Researcher: The target is the Tll1059 protein from Cyanophyceae, with this sequence: MVSSPSPLTSTDLNALAERIRMAAAQANGNVHDLLALLRLLEQLHREICDNQFQAALPTNRQALYKLLRDIETNGGWPYIPRKRLESFLGLVQEASDPHER

The starting minibinder is: MSKEERKKILMELVQIKANLQLSSGETLYKIAVKYSGGKNPEELLELFISFVEEVIEQAKKEIKEILNQ

Structure prediction before any mutation:
């Protein structure tokens, strides 16, 4: 189960983004420091993908499909071309059991 | 910065980009497999492998361009 006692707000995300932007600004002109920041961001992306994001997905197939369609509509899947995302969703749609809605 | 140091940094940027693409694609693939309930396993795998091949081919092109500098 993945639930937070306090939801992550857009204000919280903006504060994190500003902190990261400040670190990039501190590193300005220093390519090794900027690369270290890029490595950290890549590591955090993978950690969240592998752990918290997967654990938070709905278990109901209809709810999951709706979520993936909402993601596609609202900026797409990170680093995945939209056409490839549509192909995955098409196969997932085909596999849906119409009797378990 | 030396020419060789510059190339190593540029190649690492290619690797970081590819790693982000592969991590994101693997996550989508795992979700699709889980949601499909084990149905269409060959088709889902083929879509994922095709994506991986595209990522790797693009990275190889970028590395070749860097090495030709």
């Amino acid at each position: 189960m993945v639930s937070s006692p306090s939801p992550l707000t857009s204000t919280d995300l903006n504060a994190l983004a500003e902190r990261i932007r400040m670190a990039a600004a501190q590193a300005n002109g220093n390519v090794h420091d900027l690369l270290a920041l890029l490595r950290l961001l890549e590591q955090l992306h993978r950690e969240i993908c592998d752990n918290q994001f997967q654990a938070a997905l709905p278990t109901n197939r209809q709810a999951l499909y709706k979520l993936l369609r909402d993601i596609e509509t609202n900026g797409g899947w990170p680093y995945i071309p939209r056409k490839r995302l549509e192909s995955f969703l098409g196969l997932v749609q085909e596999a849906s059991d119409p009797h378990e809605r | 910065m030396s020419k060789e140091e510059r190339k190593k940094i540029l190649m690492e940027l290619v690797q970081i980009k590819a790693n982000l693409q592969l991590s994101s694609g693997e996550t989508l693939y795992k979700i699709a497999v889980k949601y499909s309930g084990g149905k269409n396993p060959e088709e889902l795998l083929e879509l994922f492998i095709s994506f991986v091949e595209e990522v790797i081919e693009q990275a190889k092109k970028e590395i070749k361009e860097i090495l030709n500098q």

Modeller: All structures and outcomes here come from structure prediction, with no binding measured.

Researcher: The binder's loop residue K39 rests against the target's A95. Is K39→E predicted to impair binding?

Modeller: No; predicted binding is left about intact. The glutamate only grazes A95, which suggests that this contact matters little. The starting design remains the baseline.

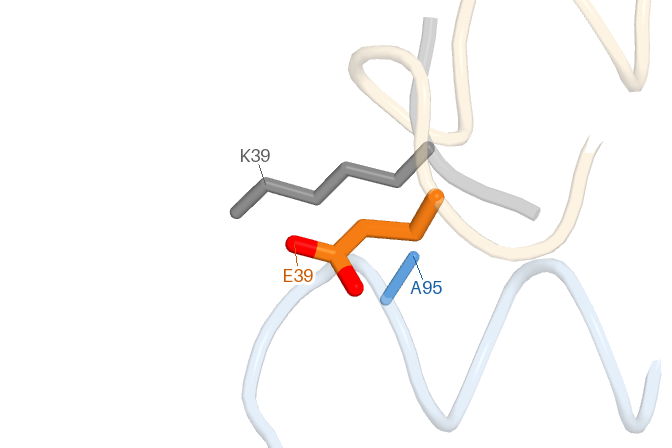
K39→E beside the target's A95, with the old side chain in gray, the new one in orange and target residues in blue. These views use one predicted model apiece and draw its polar contacts as dashes; the description keeps to bonds found in a majority of the models.

Researcher: Binder L28 sits against the target's W77, L85 and F88, and binder L44 against F88 and L91. Is L28→S + L44→V predicted to be the better binder?

Modeller: No, predicted worse, and the mutant has no reliable placement on the target. Both replacements shorten side chains facing a hydrophobic patch, probably leaving it poorly filled, though their effects cannot be separated.

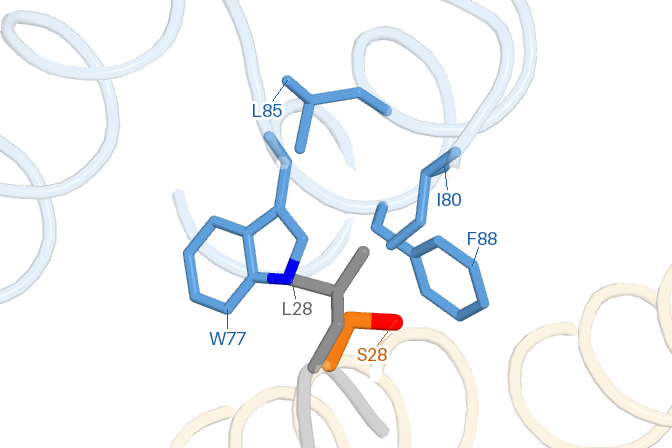
L28→S with the target's W77, I80, L85 and F88.

Researcher: S23, in the binder's first helix, only brushes the target's H45, R46 and C49. Might S23→T be expected to bind more poorly?

Modeller: No; it should bind better. Threonine settles against those same residues and hydrogen-bonds to R46. Its extra methyl group likely fills a small gap while the hydroxyl is kept. This mutant becomes the baseline.

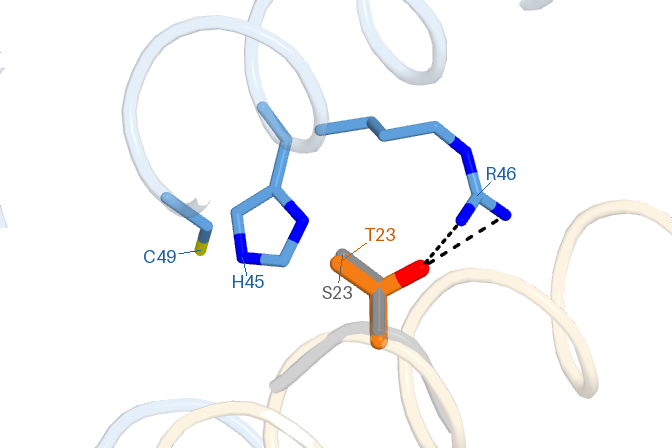
S23→T with the target's H45, R46 and C49.

Researcher: A turn further along, binder T27 touches the target's C49, F53 and W77. Does T27→Y impair binding in the model?

Modeller: Yes, predicted binding is impaired. Tyrosine keeps C49, reaches Q54 and hydrogen-bonds to D50, but leaves F53 and W77. The ring seems too large for the spot threonine occupies, and the new hydrogen bond does not compensate.

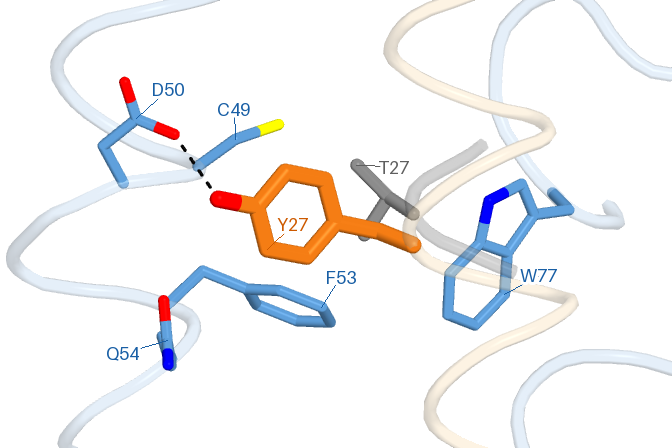
T27→Y with the target's C49, D50, F53, Q54 and W77.

Researcher: Is T23→M + L28→W predicted to bind better? Binder T23 meets the target's H45, R46 and C49, and L28 its W77, L85 and F88.

Modeller: No, predicted far worse, with no dependable bound arrangement. Methionine cannot supply threonine's hydroxyl to R46, and tryptophan may overcrowd the hydrophobic patch. Either could be responsible.

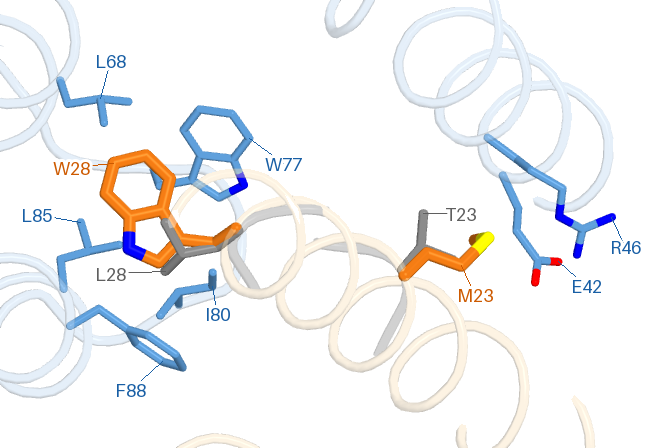
T23→M + L28→W with target residues including R46, W77, L85 and F88.

Researcher: Binder E12 lies against the target's L35 and forms a salt bridge with R39, while S50, in the second helix, hydrogen-bonds to the target's R84. Might E12→Y + S50→Q be expected to bind more poorly?

Modeller: Yes, much poorer binding is expected, and the mutant's position is uncertain. Tyrosine lacks the charge that pairs with R39, and glutamine may be too long to reproduce serine's hydrogen bond.

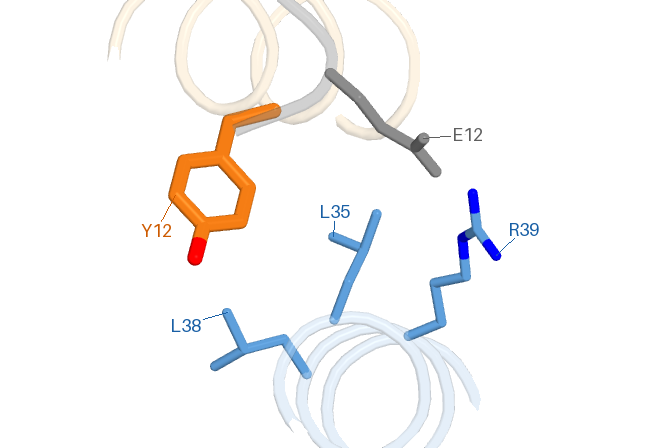
E12→Y overlaid on the baseline's pose, with the target's L35, L38 and R39.

Researcher: Binder L28 contacts the target's W77, L85 and F88, and binder F51 its I80 and R84. Is L28→R + F51→Y predicted to impair binding?

Modeller: Yes, predicted binding is severely impaired, and no convincing complex emerges. Burying arginine's charge among hydrophobic residues is a plausible cause, but the tyrosine hydroxyl may contribute.

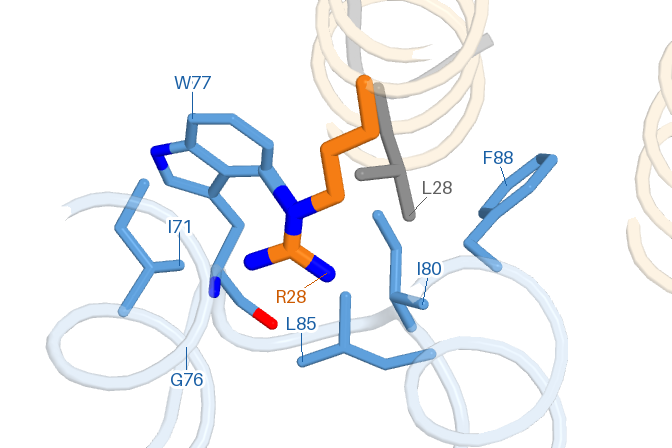
L28→R with target residues including W77, I80, L85 and F88.

Researcher: Binder T27 touches the target's C49, F53 and W77. Binder Y35 lies against R61 and L64, its backbone hydrogen-bonding to R61. Is T27→S + Y35→A the better binder by prediction?

Modeller: Yes, predicted better. Serine trades threonine's contacts for a hydrogen bond to the target's Q54, alanine nestles against L64 and V92, and binder L28 now reaches I80. Smaller side chains may let the helix seat more closely, though neither replacement can be credited alone. Both enter the baseline.

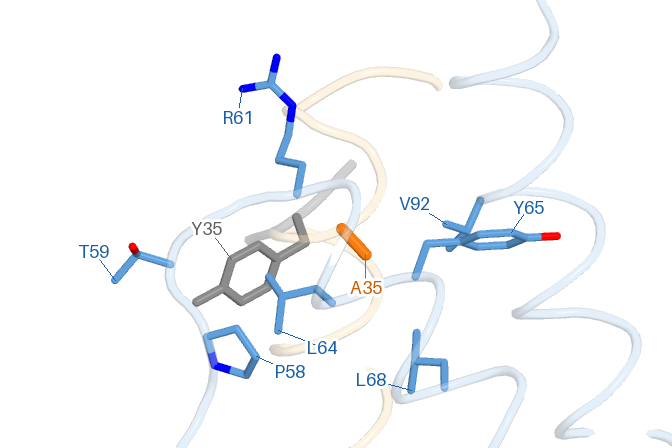
Y35→A with target residues including R61, L64, Y65 and V92.

Researcher: Binder S50 hydrogen-bonds to the target's R84, and E54 forms a salt bridge with it. Would S50→P + E54→P be expected to bind more poorly?

Modeller: Yes, far poorer binding is expected. P50 hardly reaches R84, and P54 makes no lasting contact. Binder Y29 and L44 also lose the target's F88, and N40 its hydrogen bond to L91. Prolines remove the polar partners of R84 and probably distort the second helix, which could explain those distant losses.

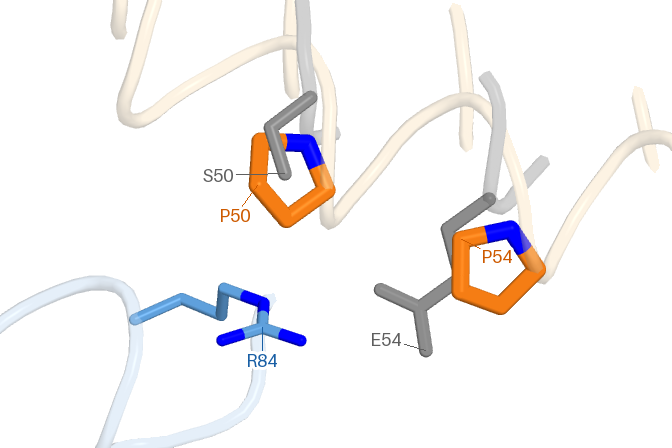
S50→P + E54→P with the target's R84.

Researcher: Does E12→A + E43→K impair predicted binding? Binder E12 meets the target's L35 and R39, and E43 leans on its L91.

Modeller: Yes, predicted binding is greatly impaired, leaving no trustworthy pose. Alanine cannot form the R39 salt bridge, and together the replacements make the binder more positive, which may suit this arginine-bearing surface poorly.

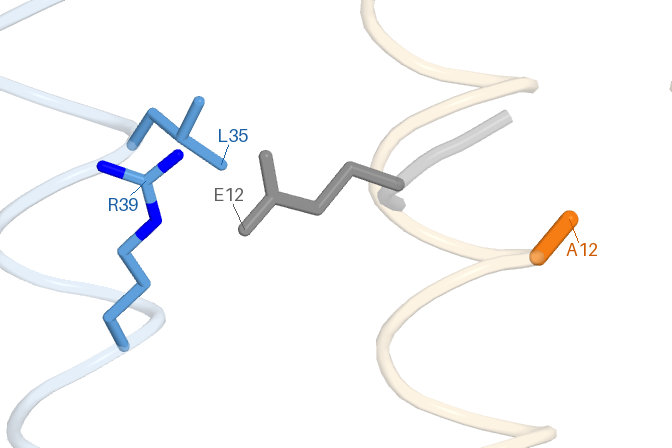
E12→A superimposed on the baseline's pose, with the target's L35 and R39.

Researcher: Next to binder E12, with its bridge to the target's R39, L13 lightly touches the target's L35 and L38. Is E12→L + L13→R predicted to be the better binder?

Modeller: No, predicted far worse, and the model cannot place it with confidence. Leucine might suit L35 but cannot pair with R39, while the arginine brings a charge toward the target's leucines. Both could hurt.

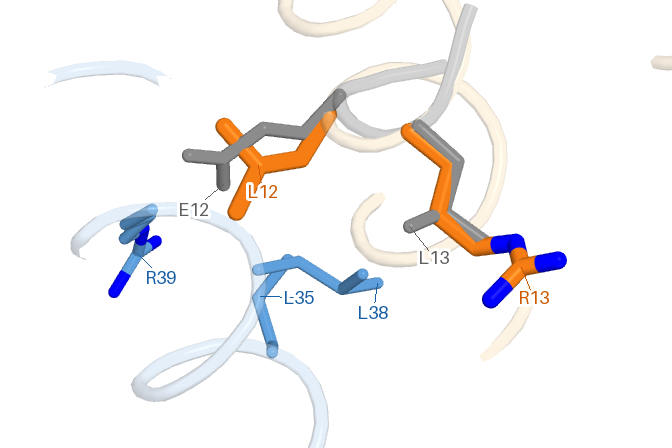
E12→L + L13→R laid onto the baseline's pose, with the target's L35, L38 and R39.

Researcher: Binder A35 touches the target's L64 and V92, and binder L47 its S87, F88 and L91. Might A35→F + L47→F be expected to bind more poorly?

Modeller: Yes, poorer binding is expected. F35 adds the target's R61, Y65 and S96, F47 adds R84, and binder A32 gains F88. However, binder L28 loses I80, Y29 loses F88, and N40 loses its bond to L91. The rings may wedge the binder away from its existing contacts.

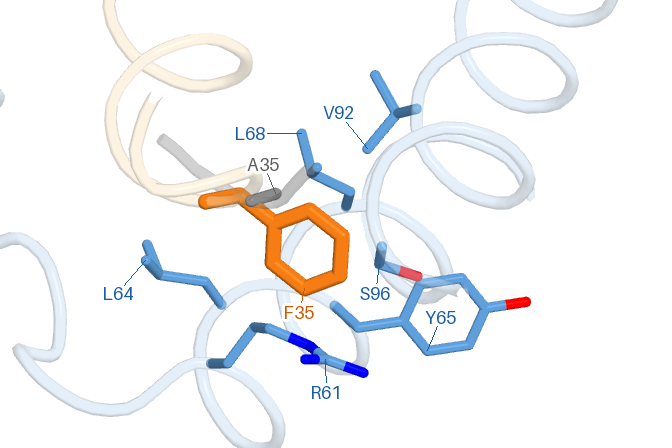
A35→F with target residues including R61, L64, Y65, V92 and S96.

Researcher: Binder K34 only skims the target's Q54, R61 and L64. Is K34→R predicted to impair binding?

Modeller: No; predicted binding stays about the same. Arginine lies against the target's L57 and hydrogen-bonds to the backbone of P58. These loop contacts apparently add little, and the baseline keeps lysine.

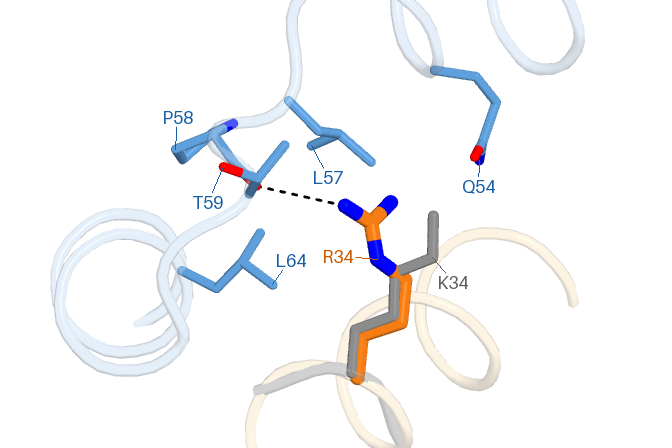
K34→R with the target's Q54, L57, P58, T59 and L64.

Researcher: Binder E12 pairs with the target's R39 beside L35, and F51 lies against its I80 and R84. Is E12→K + F51→L predicted to bind better?

Modeller: No, predicted far worse, without a credible bound position. Lysine would repel R39, and leucine offers I80 less surface. Each mutant replacing E12 fares very badly, pointing to the salt bridge, although each carries another replacement too.

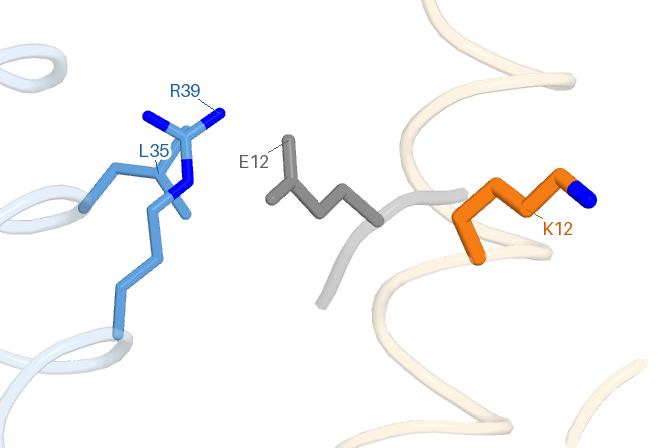
E12→K overlaid on the baseline's pose, with the target's L35 and R39.

Researcher: Binder L28 now contacts the target's W77, I80, L85 and F88, and A35 its L64 and V92. Might L28→R + A35→L be expected to bind more poorly?

Modeller: Yes, much poorer binding is expected, and where it sits is unresolved. Arginine again puts a charge into a hydrophobic patch, and the added bulk at binder position 35 may compound that.

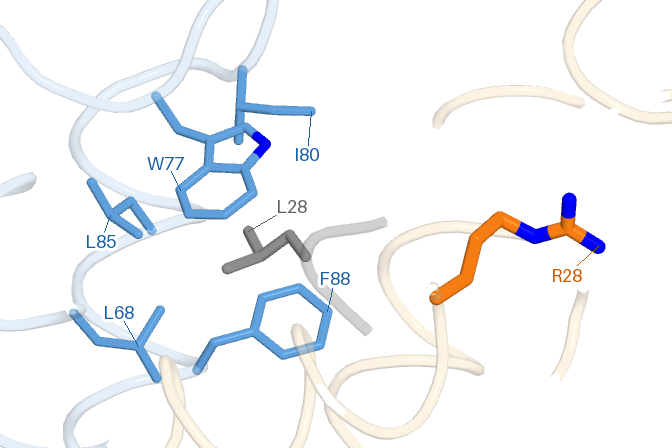
L28→R superimposed on the baseline's pose, with the target's L68, W77, I80, L85 and F88.

Researcher: Binder N19 rests on the target's E42, and L47 on its S87, F88 and L91. Does N19→L + L47→F impair binding in the model?

Modeller: Yes, predicted binding is heavily impaired, and no reliable docking is found. Leucine sets a nonpolar group beside the acidic E42, and phenylalanine may crowd the target's helix, but the contacts cannot confirm either explanation.

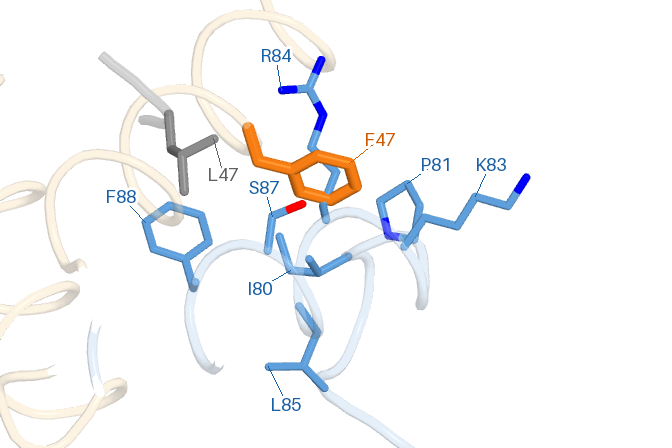
L47→F laid onto the baseline's pose, with target residues including R84, S87 and F88.

Researcher: Is A35→L + L47→Q predicted to be the better binder? Binder A35 meets the target's L64 and V92, and L47 its S87, F88 and L91.

Modeller: No, predicted worse. Binder L35 additionally reaches the target's R61, Y65 and L68, while Q47 hydrogen-bonds to R84 but gives up L91. Binder L28 loses I80, and L44 loses F88. As with the paired phenylalanines, the new contacts seem to come at the expense of hydrophobic fit elsewhere.

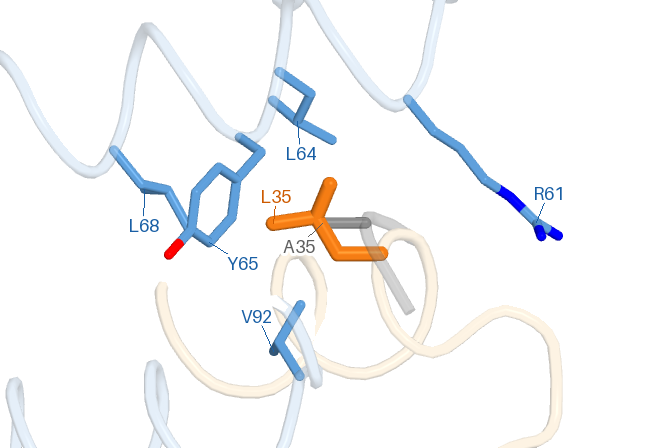
A35→L with the target's R61, L64, Y65, L68 and V92.

Researcher: Binder A32 is in faint contact with the target's L68, F88 and V92, and the binder's loop residue N40 hydrogen-bonds to the backbone of L91. Might A32→S + N40→L be expected to bind more poorly?

Modeller: No; it should bind better. Serine's contacts stay faint, while leucine lies along the target's L91, E94 and A95. The backbones of binder A35 and S36 also gain hydrogen bonds to R61. Leucine's nonpolar contact is a likely contributor, though it is not tested alone. Both replacements join the baseline.

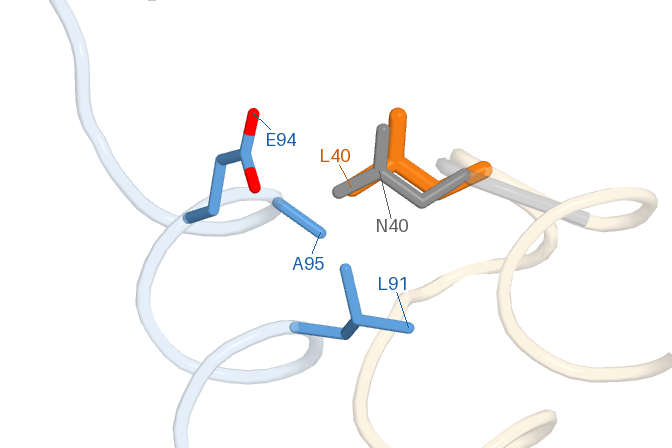
N40→L with the target's L91, E94 and A95.

Researcher: Binder F51 sits against the target's I80 and R84. Is F51→E predicted to impair binding?

Modeller: Yes, predicted binding is impaired. Glutamate still touches R84, and the backbone of binder L47 gains a hydrogen bond to it, but no new salt bridge appears and the I80 contact is lost. Covering I80 seems to matter more than offering R84 another negative charge.

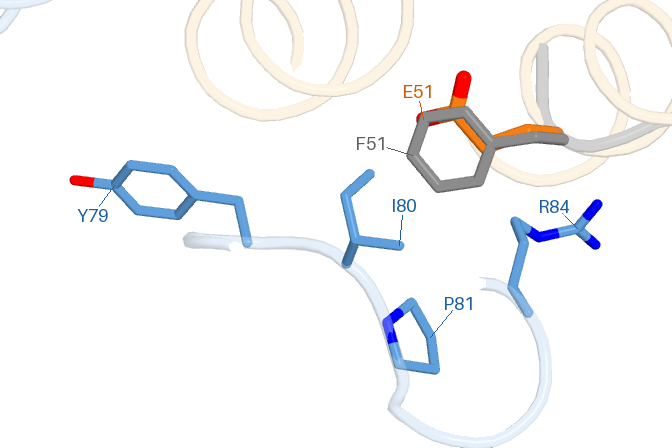
F51→E with the target's Y79, I80, P81 and R84.

Researcher: Which design is best overall?

Modeller: The one carrying S23→T + T27→S + A32→S + Y35→A + N40→L, which is predicted to bind far better than the start and has a confidently modelled interface. Its sequence is: MSKEERKKILMELVQIKANLQLTSGESLYKISVKASGGKLPEELLELFISFVEEVIEQAKKEIKEILNQ

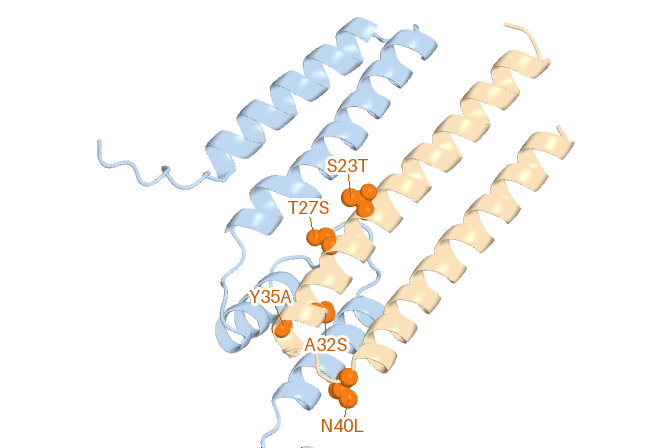
The final complex, with the target in pale blue, the binder in pale orange and side chains that differ from the start as orange spheres.

Researcher: What does this target want from a binder?

Modeller: The predictions favor hydrophobic side chains over the target's W77, I80, L85, F88 and L91: leucines at binder positions 28, 44 and 47, phenylalanine at 51, and probably leucine at 40. Binder L20, S24 and I31, never varied, also meet the target around Y79, W77 and F53. The favored polar partners are binder E12 for R39, and S50 and E54 for R84. Threonine suits binder position 23, and small residues appear to suit 27 and 35, whereas the replacements at 34 and 39 make little difference.

The predictions disfavor losing the acid at binder position 12, putting a charge or a differently sized residue at 28, placing an acid at 51, adding prolines to the second helix, and adding bulk that gains contacts at the expense of existing ones. The evidence is clearest at 23, 27 and 51, where single replacements change the outcome; the other preferences are inferred from paired replacements.